Biochemist: The target comes from a Paenibacillus DDE-type integrase/transposase/recombinase, and the binder is a nanobody.

Target: MDQKFKVNEPNKVWVADITYIRCTERRLYLASIMDLCTREIVGWRLGERMTTELVLGALDDAYAAKKPKRKVLHHSDRGSQYASDEYRKRLKTLR

Starting design: QVKLEESGGGLVQAGGSLRLSCAASGRTSSLYFVGWFRQTPGKERELVAAIIWTRGSTHYADSVKGRFTISRDNAKSTVYLQMNSLKPEDTAVYYCAAILFGSSEEYWGPGTQVTVSS

Numbering each chain sequentially, how does the binder sit?

Structural biologist: Its CDR1 and CDR2 loops cover a hydrophobic patch on the target's strands, including Leu30, Ile41, Trp44 and Leu46. CDR3 meets target Ile21 and Arg22, while the framework rests against the stretch from Cys23 to Leu28. Every verdict on binding comes from a predicted interface, so structures and outcomes are computed, not measured.

Biochemist: Binder Arg55 forms a salt bridge with target Asp61 and a hydrogen bond to Val42's backbone. Does Arg55Asn bind more tightly or more loosely?

Structural biologist: More loosely, by prediction, with no reliable pose. The shorter, neutral side chain presumably gives up the salt bridge.

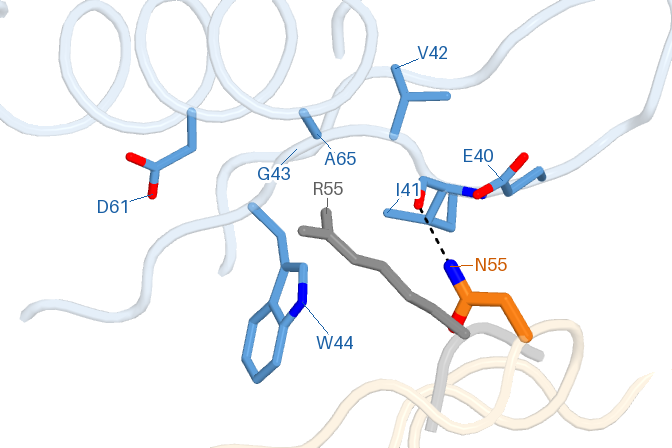
Arg55Asn near target Val42 and Asp61, with the old side chain gray, the new one orange and target residues blue. These views use one predicted model apiece and draw its polar contacts as dashes; some don't hold up in repeat predictions, and the text doesn't count them.

Biochemist: Binder Phe33 lies against target Ile21, Leu30 and Leu46. What's the likely effect of Phe33Tyr?

Structural biologist: A predicted loss in binding. The placement is uncertain, but a hydroxyl may be costly to bury among those hydrocarbons.

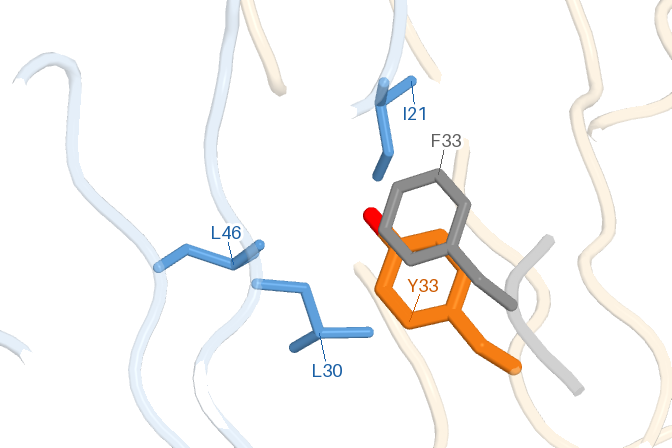
Phe33Tyr beside target Ile21, Leu30 and Leu46.

Biochemist: Binder Ser57 hydrogen-bonds to target Trp44, while Glu106 touches target Ile21 and bonds to Arg22's backbone. Is binding lost with Ser57Leu/Glu106Trp?

Structural biologist: Yes, predicted binding declines sharply, and no dependable pose emerges. Either replacement could sacrifice a hydrogen bond.

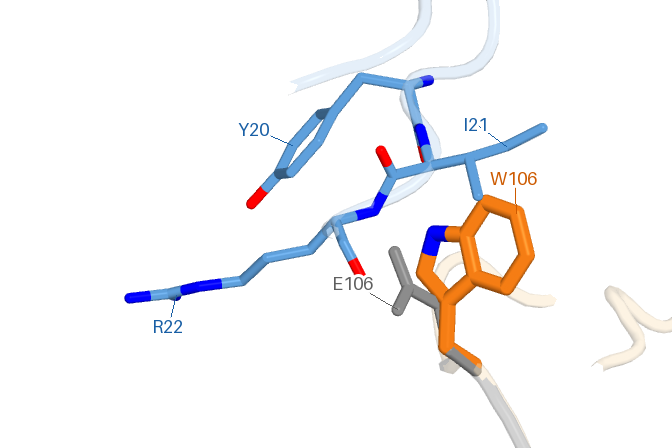
Glu106Trp, laid onto the earlier pose, near target Ile21 and Arg22.

Biochemist: Explain what Arg55Leu/His59Tyr does, given the arginine's salt bridge and the histidine's contact with target Trp44 and Leu46.

Structural biologist: It impairs modelled binding and leaves the pose unresolved. Losing the salt bridge is again plausible, though the tyrosine may contribute.

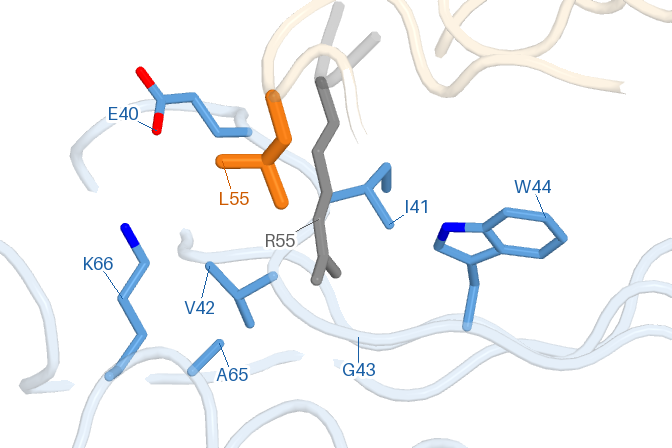
Arg55Leu near target Ile41, Val42 and Ala65.

Biochemist: Is Phe33Ile/Ile52Met/Thr54Leu/His59Phe likely to strengthen binding? Binder Phe33, Ile52 and His59 cover the hydrophobic patch, and Thr54 grazes target Ile41.

Structural biologist: No, it is predicted to weaken it greatly. With four mutations and no trustworthy pose, I can't assign a cause.

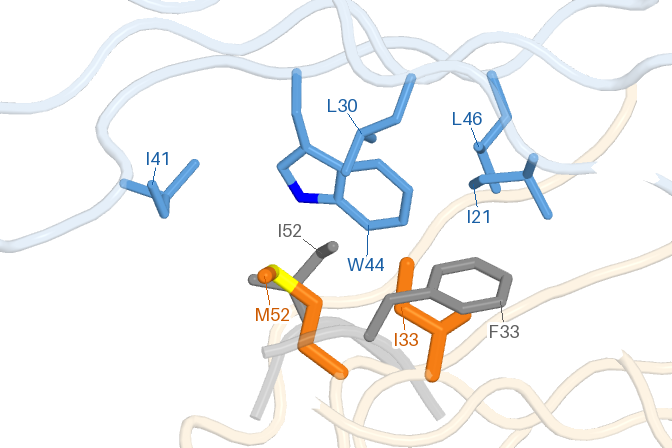
Phe33Ile/Ile52Met among target Leu30, Ile41, Trp44 and Leu46.

Biochemist: Binder Ile52 rests on target Ile41 and Trp44. Is Ile52Trp tighter or looser?

Structural biologist: Much looser in the prediction. The geometry is unsettled, but an indole may be too bulky there. The starting design remains the parent sequence.

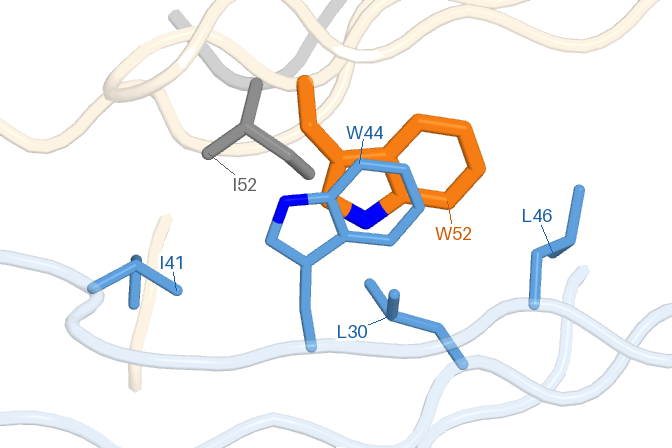
Ile52Trp beside target Ile41 and Trp44.

Biochemist: What should I expect from Ile52Met/Arg55Asn/Ile99Lys/Glu106Gln? It changes three familiar contacts, plus binder Ile99, which touches target Ile21.

Structural biologist: A predicted gain, making this the parent sequence. Met52 and Gln106 keep their predecessors' contacts, while Asn55 and Lys99 hydrogen-bond to the target backbone at Ile41 and Tyr20, respectively. Binder Glu44 also trades its salt bridge with target Arg26 for bonds to Thr24. The new bonds may help, but no single mutation earns the credit, and Arg55Asn alone fares worse.

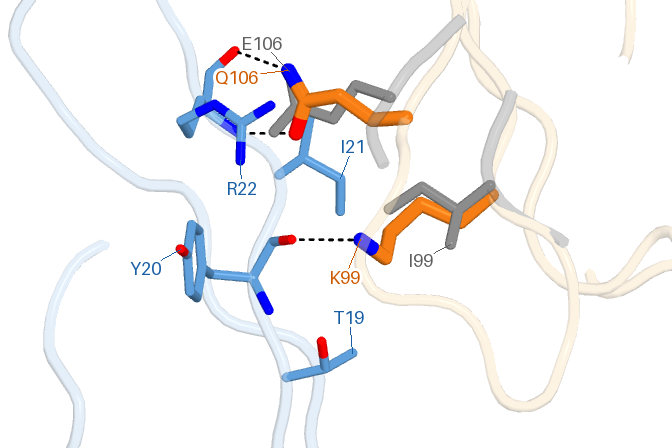
Ile99Lys/Glu106Gln along target Thr19, Tyr20, Ile21 and Arg22.

Biochemist: Is binding lost with Phe33Leu, which replaces the ring lying on target Ile21, Leu30 and Leu46?

Structural biologist: No, predicted binding improves, and the mutation is carried forward. Leucine touches target Leu30, Trp44 and Leu46, and binder Lys99 gains contact with target Thr19. A smaller hydrophobic side chain may settle into the patch more comfortably.

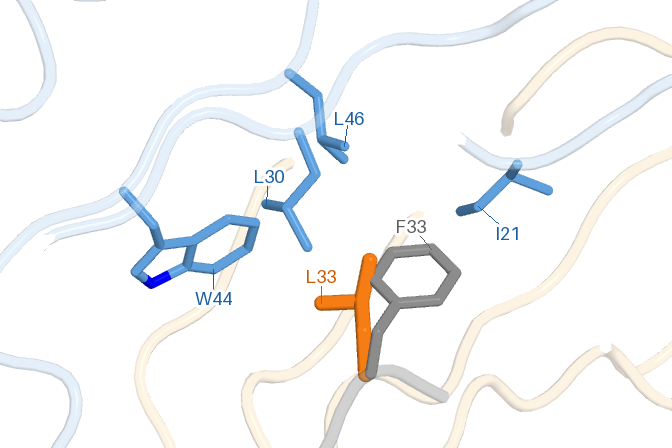
Phe33Leu among target Ile21, Leu30, Trp44 and Leu46.

Biochemist: Explain what Thr54Ser/Ser104Asn does. The threonine only brushes target Ile41, and binder Ser104 has no lasting contact.

Structural biologist: It enhances computed binding, so both join the parent sequence. Ser54 skims target Glu40 and Ile41, and Asn104 finds no consistent partner, so the contacts don't explain the gain.

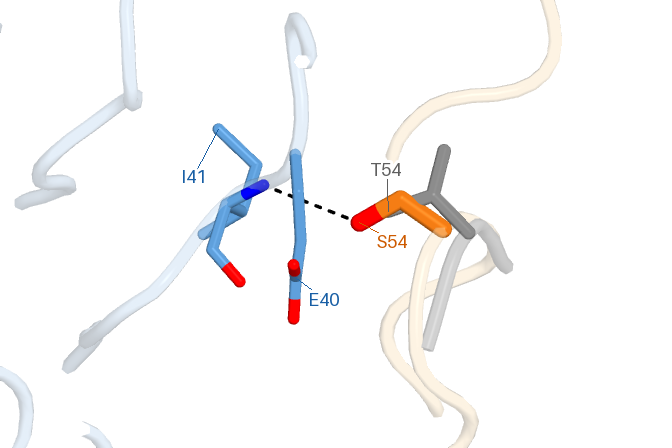
Thr54Ser near target Glu40 and Ile41.

Biochemist: Is Met52Val/Ser54Tyr/Ser57Met/Gln106Asp likely to strengthen binding? The first three positions sit around target Ile41 and Trp44, the fourth against Ile21 and Arg22.

Structural biologist: No, a large loss is predicted. Tyr54 and Met57 both touch target Trp44, but Val52 shifts to target Leu46, and binder positions 55 and 57 lose their hydrogen bonds. Asp106 keeps its backbone bond but stops packing against target Arg22. The added bulk may displace CDR2.

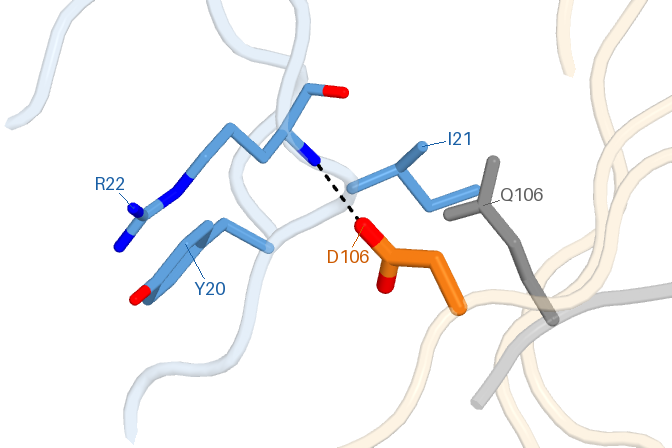
Gln106Asp beside target Ile21 and Arg22.

Biochemist: Does Ser57Ile, replacing the serine bonded to target Trp44, bind more tightly or more loosely than the parent sequence?

Structural biologist: Far more loosely, as modelled. Isoleucine touches Trp44, but its side chain cannot hydrogen-bond, suggesting that serine's hydroxyl or small size matters more than hydrophobic contact here.

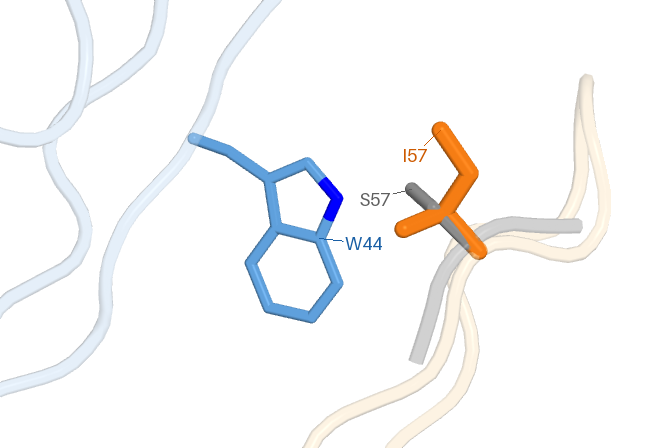
Ser57Ile beside target Trp44.

Biochemist: What's the likely effect of Tyr32Met/Leu33Phe/Ala50Trp/Gln106Trp? Binder Tyr32 touches target Leu30 and Ile41 and hydrogen-bonds to target Ser32. Leu33 and, faintly, Ala50 meet target Trp44 and Leu46, while Gln106 holds target Arg22.

Structural biologist: A heavy predicted loss, without a credible pose. Three new aromatic side chains may overcrowd the interface.

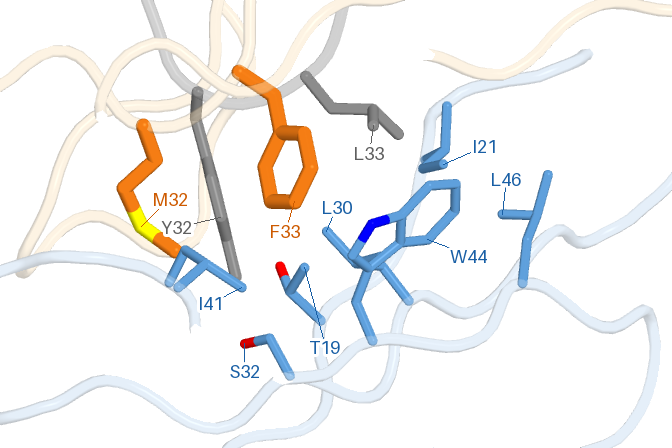
Tyr32Met/Leu33Phe near target Leu30, Ser32, Ile41 and Trp44.

Biochemist: Is binding lost with Tyr32Gln/Asn55Trp/Lys99Glu/Phe101Arg? Binder Tyr32, Asn55 and Phe101 all contact target Ile41, and Lys99 meets target Thr19 and Tyr20.

Structural biologist: Yes, computed binding falls steeply. Trp55 reaches target Val42 and Ala65, but the other three hardly make contact. Stripping the hydrophobic cover from Ile41 probably contributes, as may the lost hydrogen bonds.

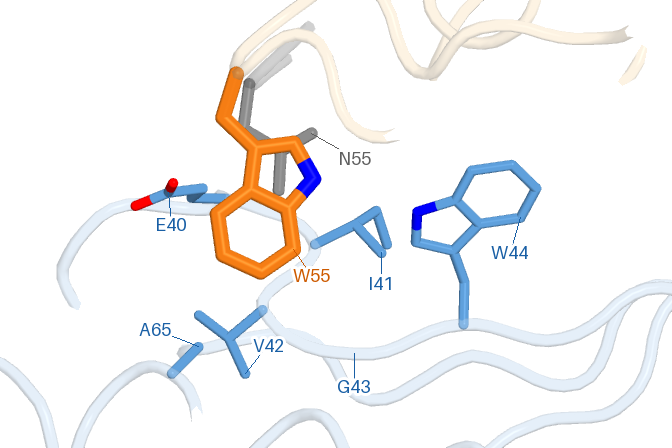
Asn55Trp near target Ile41, Val42 and Ala65.

Biochemist: Explain what Tyr32His/Leu33Val/Met52Val/Ser57Ala does. Together, the old residues cover target Leu30, Ile41, Trp44 and Leu46.

Structural biologist: It severely impairs predicted binding, and the binder can't be placed reliably. Shrinking all four may leave the patch underfilled, and alanine lacks serine's hydroxyl.

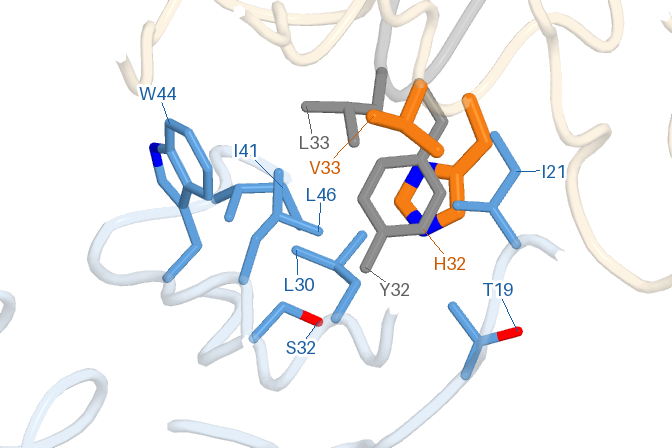
Tyr32His/Leu33Val among target Leu30, Ile41, Trp44 and Leu46.

Biochemist: Is Tyr32Leu likely to strengthen binding? That tyrosine supplies both hydrophobic contact and the bond to target Ser32.

Structural biologist: No, it is predicted to be about neutral, and the parent sequence stays. Leucine still covers target Leu30 and Ile41, suggesting that packing matters more than the hydroxyl, although a new bond from binder Asn104's backbone to target Arg22 may compensate.

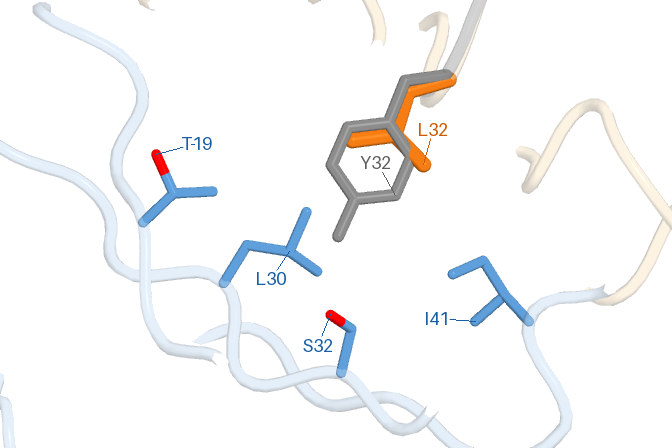
Tyr32Leu beside target Leu30, Ser32 and Ile41.

Biochemist: Binder Gln106 lies along target Ile21 and Arg22, bonding to the latter's backbone. Is Gln106Ile tighter or looser?

Structural biologist: Much looser, by prediction. Isoleucine touches both residues and target Cys23, but loses the backbone bond, which the extra packing apparently cannot replace. Binder Tyr32 also loses its bond to target Ser32, hinting at a wider shift.

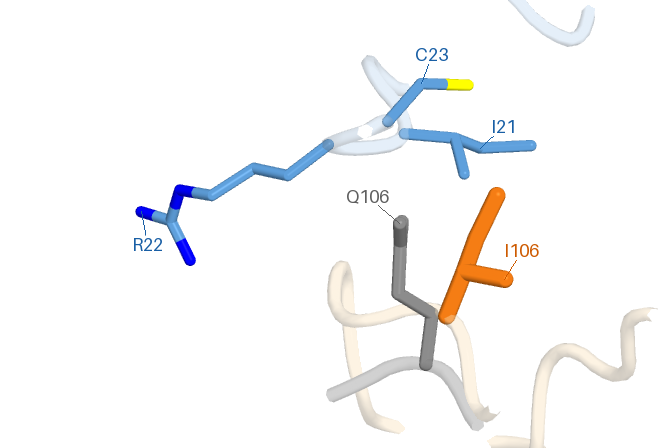
Gln106Ile near target Ile21, Arg22 and Cys23, with the old binder laid onto the new pose.

Biochemist: Binder Lys99 touches target Thr19 and bonds to Tyr20's backbone. What's the likely effect of Lys99Leu?

Structural biologist: No real change in expected binding, so lysine stays. Leucine leans on target Ile21, while binder Asn104 gains a hydrogen bond to target Thr19. These may offset the lost bond.

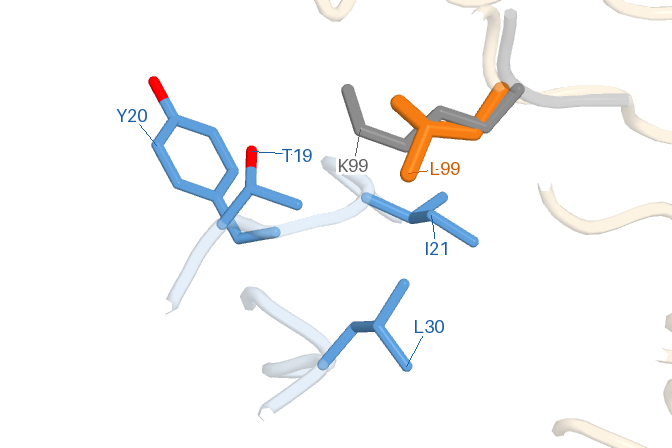
Lys99Leu near target Thr19, Tyr20 and Ile21.

Biochemist: Is binding lost with Tyr32Phe/Ala50Met? The tyrosine meets target Leu30, Ser32 and Ile41, and the alanine just reaches Trp44 and Leu46.

Structural biologist: Yes, modelled binding drops greatly. Phe32 keeps the packing without the hydrogen bond. Met50 presses on target Trp44 and Leu46, and binder Leu33 loses touch with Leu46. Since Tyr32Leu tolerates losing the hydroxyl, I suspect crowding by methionine, though this round doesn't isolate it.

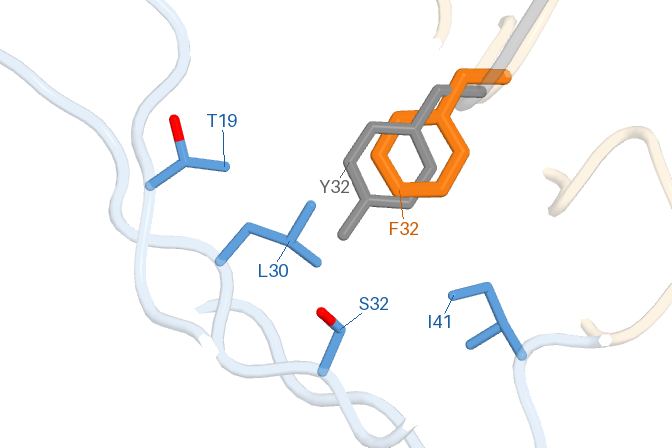
Tyr32Phe beside target Leu30, Ser32 and Ile41.

Biochemist: Explain what Leu33Tyr/Ser54Asp/Thr58Leu/Lys99Asn does. Binder Leu33 sits on the patch and Lys99 bonds to target Tyr20, while Ser54 and Thr58 graze target Glu40 and Trp44, respectively.

Structural biologist: It strongly impairs predicted binding and yields no convincing pose. Tyrosine may again suit the patch poorly, and aspartate could repel Glu40.

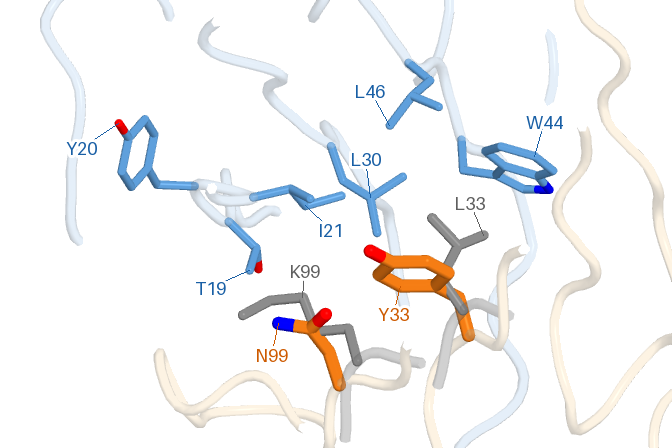
Leu33Tyr/Lys99Asn near target Thr19, Tyr20, Trp44 and Leu46.

Biochemist: Which design comes out best?

Structural biologist: The one carrying Phe33Leu/Ile52Met/Thr54Ser/Arg55Asn/Ile99Lys/Ser104Asn/Glu106Gln. Its predicted binding is far better than the starting design's, and its interface is modelled with confidence.

Final design: QVKLEESGGGLVQAGGSLRLSCAASGRTSSLYLVGWFRQTPGKERELVAAIMWSNGSTHYADSVKGRFTISRDNAKSTVYLQMNSLKPEDTAVYYCAAKLFGSNEQYWGPGTQVTVSS

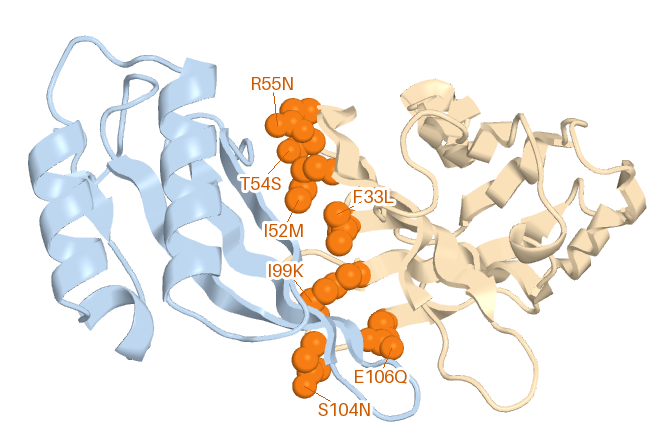
The final complex, with the target pale blue, the binder pale orange and side chains that differ from the start as orange spheres.

Biochemist: What does this target want from a binder?

Structural biologist: The predictions favor well-fitted hydrophobic cover over target Leu30, Ile41, Trp44 and Leu46. On the binder, that means tyrosine or leucine at 32 and leucine rather than an aromatic at 33, supported by Met52, His59 and Phe101. Framework Phe37 and Leu47 cover target Leu28, and Glu44 pairs with target Arg26.

Around that patch, they favor polar side chains that hydrogen-bond, especially Ser57 to target Trp44 and Gln106 to target Arg22's backbone. Asn55 bonds to target Ile41's backbone but appears in an improvement only alongside other mutations, and position 99 accepts lysine or leucine.

They argue against hydrophobic replacements at 57 or 106, tyrosine at 33, tryptophan at 52 and, less certainly, bulk at 50. A side chain that touches more of this target can still fare worse if it costs a well-placed hydrogen bond or crowds a neighbor.